# Mutating a nanobody against MgrA

The target is the HTH-type transcriptional regulator MgrA.

Target sequence: MELNSYFTDIYYYLHPTHEQTISHQSVRILQMIQKEDDVTVSFVSVALKISHNTASEHIKKLVKNGWIIKNRSEQDQRKVYLELTSAGIAVLKENTELDELKLQKALNKLKEDEKTQVIQAFRLLSEAAK

Starting nanobody, numbered sequentially along the chain: QVQLQESGGGLVQAGGSLRLSCAASGRTISDFVLGWYRQAPGKERELVATIGIDGDTYYADSVRGRFTIARDNAKNTVYLQMNSLNPEDTAVYYCNAINTDDDTVDGIQYWGQGTQVTVSS

Modelled complex:
């Protein structure tokens, strides 16, 4: 599919230059907390198809790293939700986003109407993917 | 309650080094994740480095290989050794502490007041 070819070009040329220093599972959990509402240990267990105990151990490590914290629900104080810290947001951005400087350089080669077209196309696909 | 006080900032020439210190008072920091953040004029505050209670470290890409975070629980202090400084490192640097006990829910983050680092070319 031609769209996939463009996507791999974009990632190859615009990805961050650093080596990823955190596990794939850590990125998946942090991203889940960013993208979903009311993420609990049970939510992570179901979504990743791992045991509750295994999910709990992964989450404990992320808490010990300072990337997430636990919050109690005001509606039901038996429910504990996960939230990204400032560090967790930063770690996630570095491990999931395109390099900002490289992206800006590429966009600066485009005419203003071409930038608008690219942004709108990405917006349409992003909304369709949800 | 934890109070954080940064020190060691100042003016340094490009290529130089500085060591920042953050002294904690009120509680021991052994159960806290500690971190350094920075904010340059007109920019959002960004992560520089963290050190977990197990000693695991994380560094932002922009500082990896040049900066080292270390904790000294006996002195209740966290350090940031900054080598090979360049003008883009110019910012106010903030110390941060987060309680990460397994039973801690609705944990509180503590921030210092910041220390200025200026790197001249």
């Amino acid at each position: 599919m031609e769209l996939n070819s463009y996507f791999t070009d974009i990632y190859y040329y615009l990805h961050p230059t650093h080596e990823q220093t955190i596990s794939h599972q850590s990125v998946r959990i942090l991203q889940m907390i960013q993208k979903e509402d009311d993420v609990t240990v049970s939510f992570v267990s179901v979504a990743l198809k791992i045991s509750h105990n295994t999910a709990s151990e992964h989450i404990k490590k992320l808490v010990k790293n300072g990337w997430i914290i636990k919050n109690r629900s005001e509606q039901d104080q038996r429910k504990v939700y996960l939230e990204l810290t400032s560090a967790g947001i930063a770690v996630l951005k570095e491990n999931t986003e395109l390099d900002e400087l490289k992206l800006q350089k590429a966009l600066n080669k485009l005419k203003e109407d071409e930038k608008t077209q690219v942004i709108q196309a990405f917006r349409l696909l992003s909304e369709a993917a949800k | 309650q934890v109070q954080l006080q940064e020190s060691g900032g100042g003016l340094v020439q490009a290529g130089g080094s500085l060591r920042l210190s953050c002294a904690a008072s009120g509680r021991t920091i052994s159960d806290f994740v500690l971190g350094w953040y920075r904010q340059a004029p007109g920019k959002e505050r960004e992560l520089v480095a963290t050190i977990g209670i197990d000693g695991d470290t994380y560094y932002a890409d922009s500082v990896r290989g040049r900066f080292t975070i270390a904790r000294d629980n006996a002195k209740n202090t966290v350090y940031l050794q900054m080598n090979s400084l360049n003008p883009e490192d110019t910012a106010v640097y903030y110390c941060n502490a987060i309680n990460t006990d397994d039973d801690t829910v609705d944990g509180i983050q503590y921030w210092g007041q910041g220390t200025q680092v200026t790197v001249s070319s």

All structures and outcomes here are computed rather than measured, so real binding may differ.

## Asp106→Ile and Gln109→Glu

With Asp106→Ile and Gln109→Glu in the binder's CDR3 loop, predicted binding improves. Gln109 has no stable partner, whereas Glu109 rests against target Thr85 and Ser86 and hydrogen-bonds to the serine's side chain and backbone. Binder Trp111 also reaches that serine, although binder Val105 loses its contacts. Position 106 stays peripheral, so the carboxylate is the likelier contributor, but neither mutation is tested alone. This variant becomes the baseline.

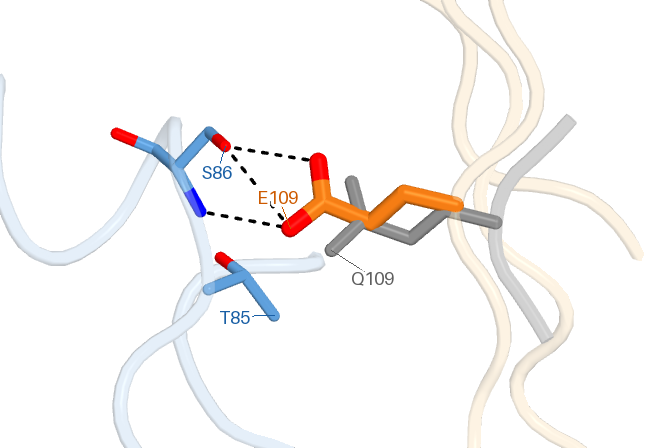
Gln109→Glu beside target Thr85 and Ser86, with the old side chain gray, the new one orange and target residues blue. In every panel, a dashed line is a polar contact in that particular model; the text follows the consensus of the predictions, so the two can differ.

## Asp54→Gln and Asp56→Gln

In CDR2, Asp54→Gln and Asp56→Gln are predicted to make the binder less sticky. The aspartates form salt bridges with target Lys64 and Lys61, respectively, which neutral glutamines cannot replace. Gln56 hydrogen-bonds to target Asn65, but binder Ile53 loses its backbone bond to target Lys64. Lost charge pairing may loosen this loop, and the baseline stays.

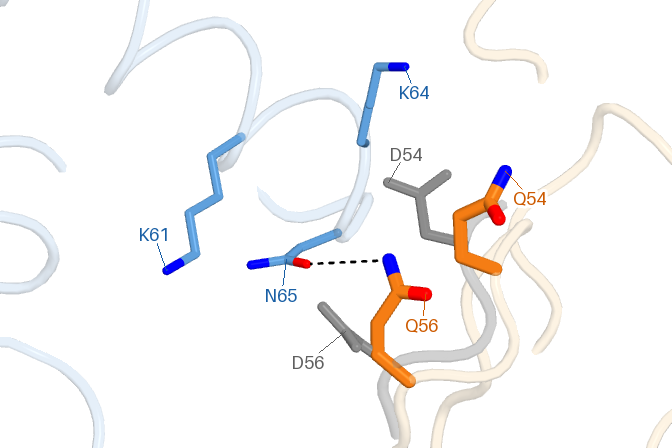
Asp54→Gln and Asp56→Gln with target Lys61, Lys64 and Asn65.

## Tyr58→Asp, Asp103→Glu and Gly107→Pro

The binder bearing Tyr58→Asp, Asp103→Glu and Gly107→Pro is expected to engage MgrA far less tightly than the baseline does. It cannot be placed reliably on the target. In the baseline, CDR2's Tyr58 lies against target Ile22, Trp67 and Val91 and hydrogen-bonds to Gln20, Glu94 and Asn95. A short, charged aspartate probably cannot cover that surface. The two CDR3 positions make only glancing contact, though proline could distort their loop.

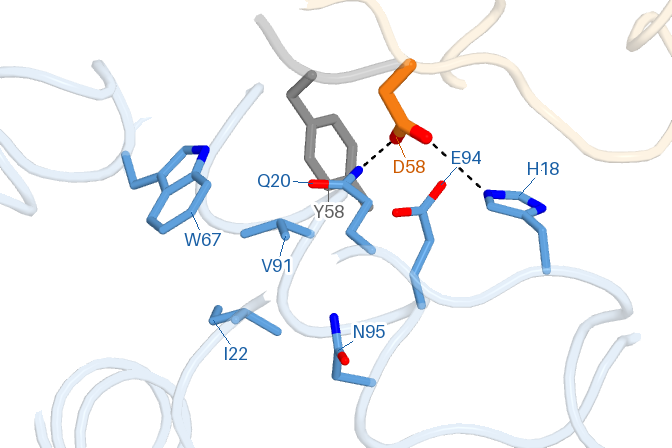
Tyr58→Asp amid target residues including Ile22, Trp67, Val91 and Glu94.

## Asp54→Gln and Asp103→Tyr

Judged against the baseline, Asp54→Gln and Asp103→Tyr diminish predicted binding. Position 103 only grazes target Arg72 with either side chain. Gln54 again gives up the salt bridge to target Lys64, and the links from binder Ile53 and Asp56 go too, suggesting that Asp54 helps seat CDR2.

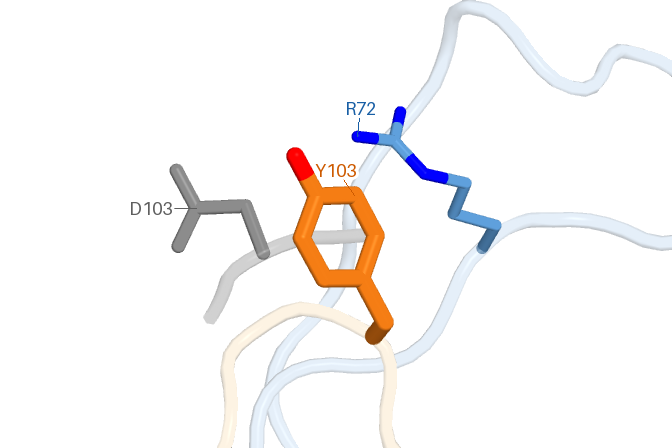
Asp103→Tyr near target Arg72, with the old binder superimposed on the new pose.

## Thr50→Asp and Thr100→Trp

With Thr50→Asp in CDR2 and Thr100→Trp in CDR3, modelled binding weakens greatly. Originally, Thr50 sits near target Trp67 and Ala87, and Thr100 touches target Val63. The variant docks differently, with Asp50 at target Ser51, His52 and Asn53, and Trp100 at target Val41 and Ser56. The original site may not accommodate the added charge, the bulk, or both.

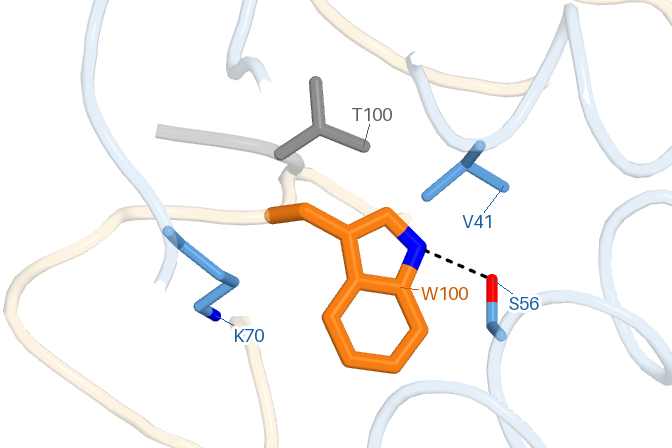
Thr100→Trp with target Val41, Ser56 and Lys70, the old binder overlaid on the new pose.

## Val33→Lys and Ile98→Val

Val33→Lys in CDR1 and Ile98→Val in CDR3 render the binder stickier in the prediction. Like valine, Lys33 touches target Gly66, but it also reaches Ala87 and donates a hydrogen bond to the backbone of target Asn65. The smaller Val98 still meets target Thr85.

The pose shifts, so binder Asp102 pairs with target Lys70 while binder Ile53 and Asp56 lose their bonds. The gain could come from either mutation or the resulting rearrangement. Both enter the baseline.

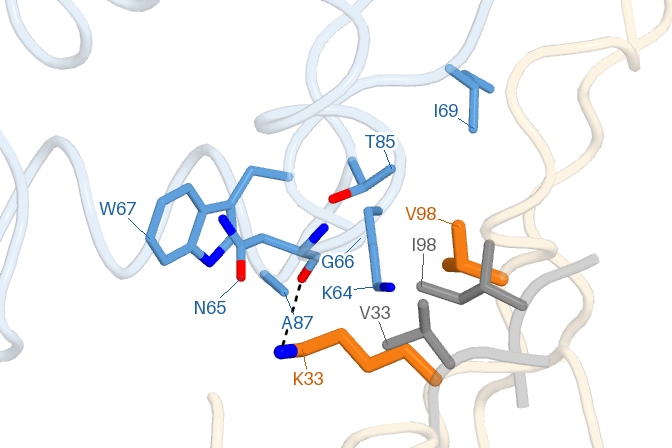
Val33→Lys and Ile98→Val near target Asn65, Gly66, Thr85 and Ala87.

## Lys33→His and Glu109→Ser

Carrying Lys33→His and Glu109→Ser, the binder is predicted to hold MgrA much less tightly than the baseline does. No dependable pose emerges. Lys33 and Glu109 hydrogen-bond to target Asn65 and Ser86, respectively, and their shorter replacements may fail to reach. Histidine's ring may also fit poorly.

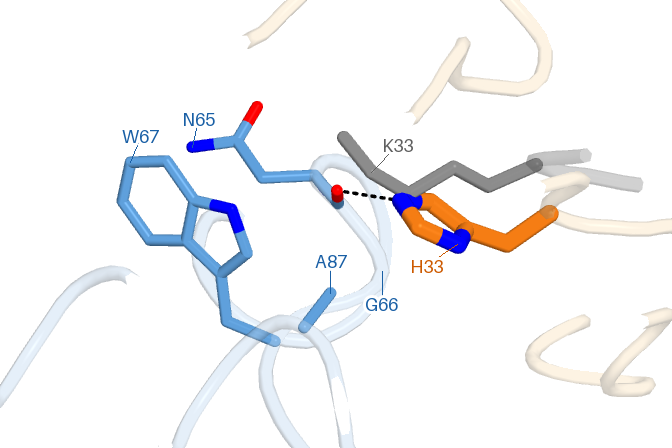
Lys33→His beside target Asn65, Gly66, Trp67 and Ala87.

## Asn99→Ser, Thr100→Ile and Ile108→Leu

Relative to the baseline, Asn99→Ser, Thr100→Ile and Ile108→Leu in CDR3 sharply reduce computed binding. Position 99 contributes little contact either way, Ile100 adds target Val63 to its contact with Lys64, and Leu108 settles against target Ile69. However, binder Gly107 loses its backbone bond to target Lys70, and binder Lys33 and Asp102 lose some packing. Closer local contact may come at the expense of the loop's overall fit.

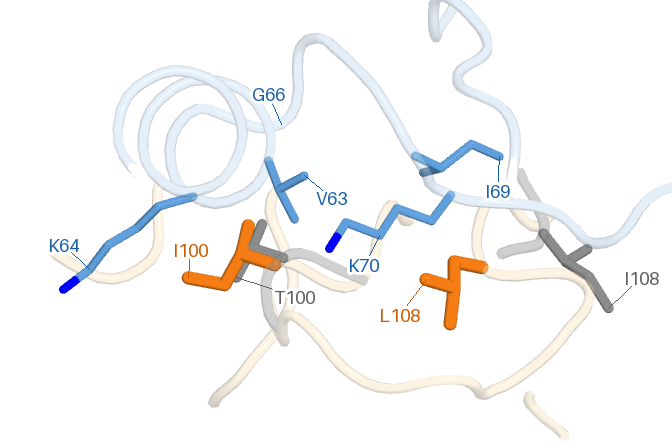
Thr100→Ile and Ile108→Leu with target Val63, Lys64, Ile69 and Lys70.

## Val98→Thr, Thr100→Trp and Thr104→Asp

With Val98→Thr, Thr100→Trp and Thr104→Asp in CDR3, expected binding falls steeply. In the baseline, Val98 meets target Thr85, Thr100 meets target Lys64, and Thr104 skims target Lys70. The variant's placement is too uncertain to assign contacts. Tryptophan at 100 again accompanies loss of the baseline pose, which suggests crowding without isolating it.

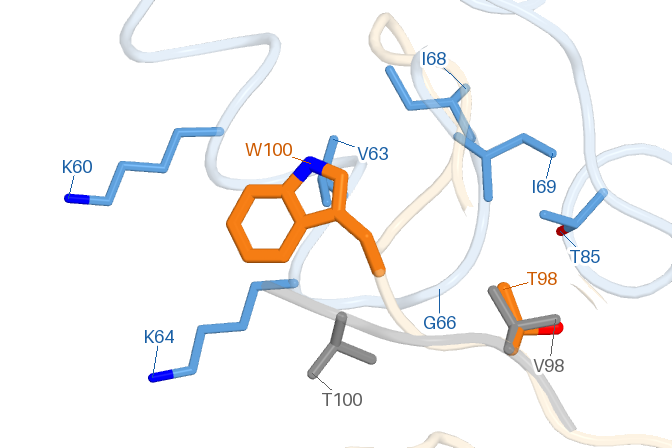
Thr100→Trp and Val98→Thr laid onto the earlier pose, near target Val63, Lys64 and Thr85.

## Lys33→Arg, Ile53→Tyr and Val98→Thr

Lys33→Arg, Ile53→Tyr and Val98→Thr are predicted to leave the binder far less sticky. Arg33 keeps the charge and the contact with target Gly66 but lacks lysine's hydrogen bond. Tyr53 gains contact with target Lys64, and Thr98 remains against target Thr85, with a hydroxyl replacing a methyl. These modest differences do not readily explain so large a drop.

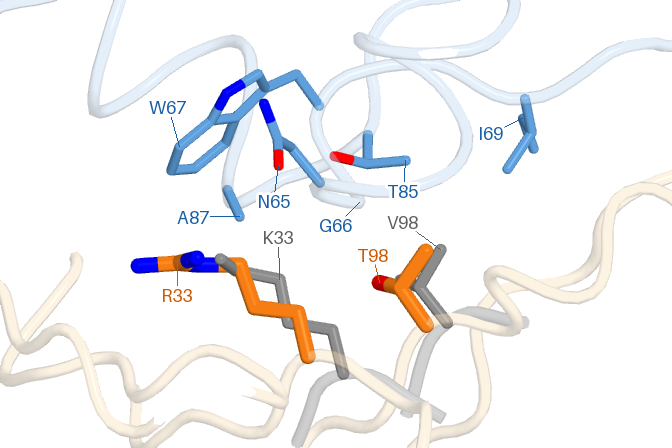
Lys33→Arg and Val98→Thr near target Asn65, Gly66 and Thr85.

## Thr100→Tyr and Gly107→Thr

The binder bearing Thr100→Tyr and Gly107→Thr is modelled as gripping far less tightly than the baseline. It has no trustworthy pose. Baseline Gly107 uses its backbone to hydrogen-bond with target Lys70 and Asn71, a close approach that a side chain might obstruct. Tyrosine may also be too large where Thr100 meets target Lys64.

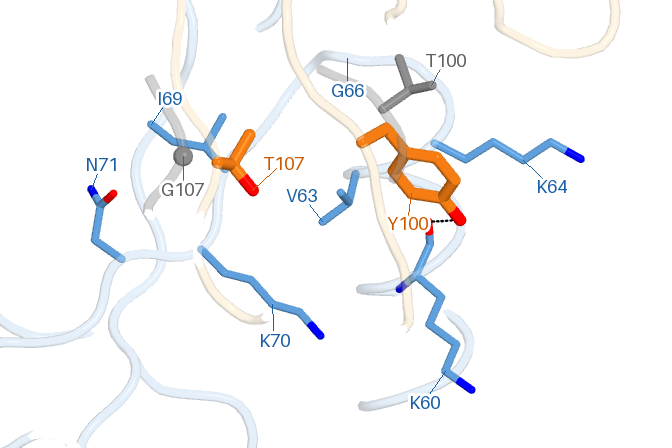
Thr100→Tyr and Gly107→Thr with target Val63, Lys64, Lys70 and Asn71.

## Ile53→Val and Ile108→Lys

Compared with the baseline, Ile53→Val and Ile108→Lys bring essentially no change in predicted binding. Val53 loses a faint contact with target Lys64, while Lys108 brushes target Ile69 as isoleucine does. The salt bridge from binder Asp102 to target Lys70 disappears, so it seems dispensable. Neither mutation is kept.

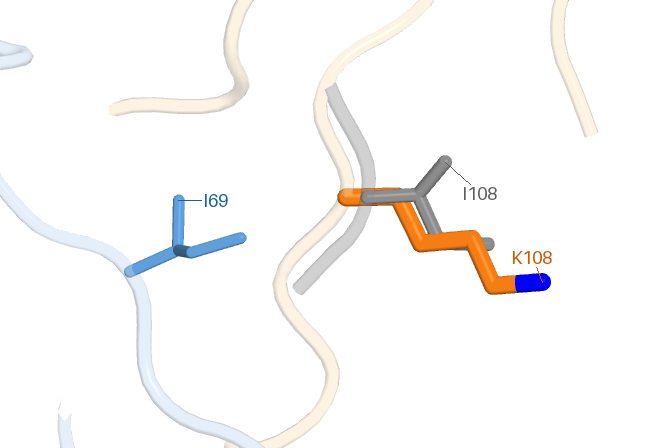
Ile108→Lys beside target Ile69.

## Lys33→Ala, Asp56→Asn and Thr100→Val

With Lys33→Ala, Asp56→Asn and Thr100→Val, computed binding improves. Ala33 surrenders lysine's hydrogen bond to target Asn65, but Asn56 now touches and hydrogen-bonds to that residue, where Asp56 has no stable partner. Val100, a nonpolar match for threonine's shape, moves from target Lys64 to Val63.

As the pose shifts, binder Thr50 bonds to target Trp67, and binder Ile53 and Asp54 regain their bonds to target Lys64. Binder Asp102 and Gly107 release target Lys70. A smaller residue at 33 may let CDR2 settle closer, though the contributions cannot be separated. All three mutations join the baseline.

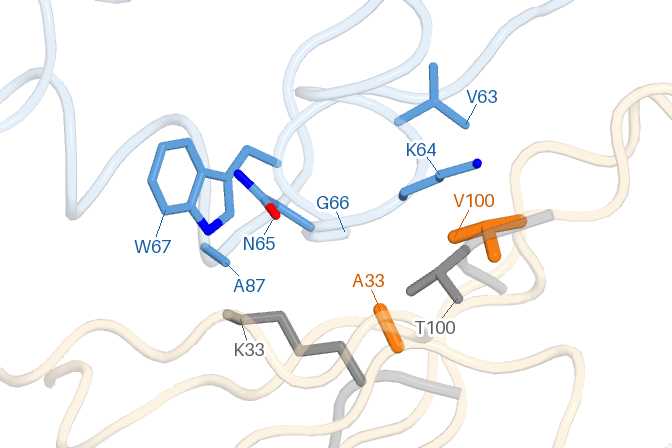
Lys33→Ala and Thr100→Val near target Val63, Lys64, Asn65 and Gly66.

## Ala33→Tyr, Gly52→Arg and Tyr59→Arg

Ala33→Tyr, Gly52→Arg and Tyr59→Arg are expected to make the binder much less sticky. Tyr33 and Arg52 replace light contacts with hydrogen bonds to target Lys64 and Asn65, respectively, while Arg59 loses a backbone bond to target Gln20. The binder shifts, breaking the bonds made by its Thr50 and Ile53. The added bulk plausibly displaces CDR2.

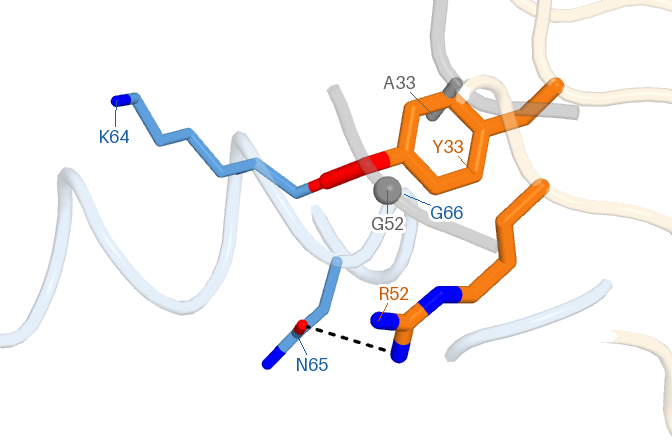
Ala33→Tyr and Gly52→Arg beside target Lys64, Asn65 and Gly66.

## Thr50→Leu, Ile53→Glu and Asn56→Leu

With Thr50→Leu, Ile53→Glu and Asn56→Leu in CDR2, the binder is predicted to engage less tightly than the baseline does. Leu50 touches target Ala87, but the leucine side chains cannot maintain the hydrogen bonds to target Trp67 and Asn65. Glu53 forms a salt bridge with target Lys64 as binder Asp54 loses its own, and binder Asp61 leaves target Glu94. Exchanging one bridge for another probably cannot offset these losses.

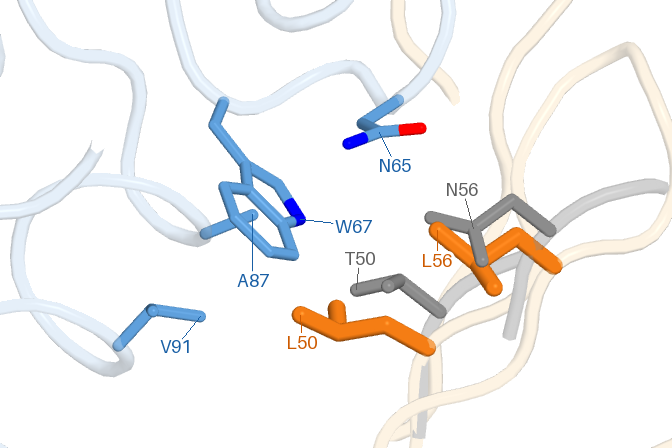
Thr50→Leu and Asn56→Leu with target Asn65, Trp67, Ala87 and Val91.

## Asn99→Leu and Asp102→Tyr

Judged against the baseline, Asn99→Leu and Asp102→Tyr in CDR3 leave predicted binding about the same. Neither original residue has a lasting contact, nor does Leu99, and Tyr102 only grazes target Lys60, Val63 and Lys64. Binder Asp54 loses its salt bridge without evident cost, so that bridge alone may not explain the Asp54→Gln results. The baseline is retained.

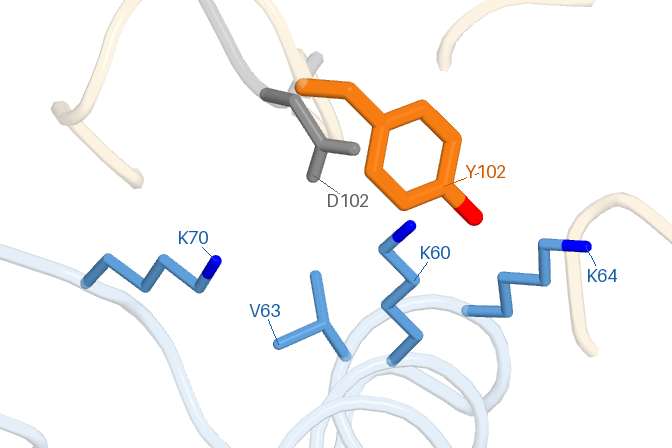
Asp102→Tyr near target Lys60, Val63, Lys64 and Lys70.

## The final design and what MgrA wants

The best design carries Val33→Ala, Asp56→Asn, Ile98→Val, Thr100→Val, Asp106→Ile and Gln109→Glu. It is predicted to bind far better than the starting nanobody, with a confidently modelled interface.

Final sequence: QVQLQESGGGLVQAGGSLRLSCAASGRTISDFALGWYRQAPGKERELVATIGIDGNTYYADSVRGRFTIARDNAKNTVYLQMNSLNPEDTAVYYCNAVNVDDDTVIGIEYWGQGTQVTVSS

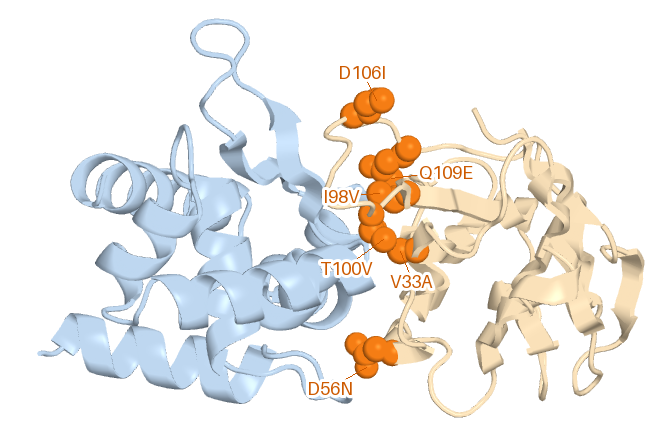
The final complex, with the target pale blue, the binder pale orange and side chains that differ from the start as orange spheres.

The predictions favor an aromatic Tyr58 over target Ile22, Trp67 and Val91, supported by short polar side chains in CDR2: Thr50 for target Trp67, Asp54 for target Lys64 and Asn56 for target Asn65. Binder position 53 contributes a backbone bond. Around target Thr85 and Ser86, they favor a hydrogen-bond acceptor such as Glu109, alongside nonpolar Val98 and the framework aromatics Tyr37 and Trp111. Compact residues complete the binder's fit, with alanine at 33, glycine at 107 and valine at 100 against target Val63.

The predictions disfavor rings or arginine at binder position 33, although flexible lysine is accommodated. They also argue against anything larger than valine at 100, threonine at 98, leucines in place of CDR2's polar residues, and replacing Tyr58 or Gly107. Because every variant combines mutations, each of these preferences remains an inference.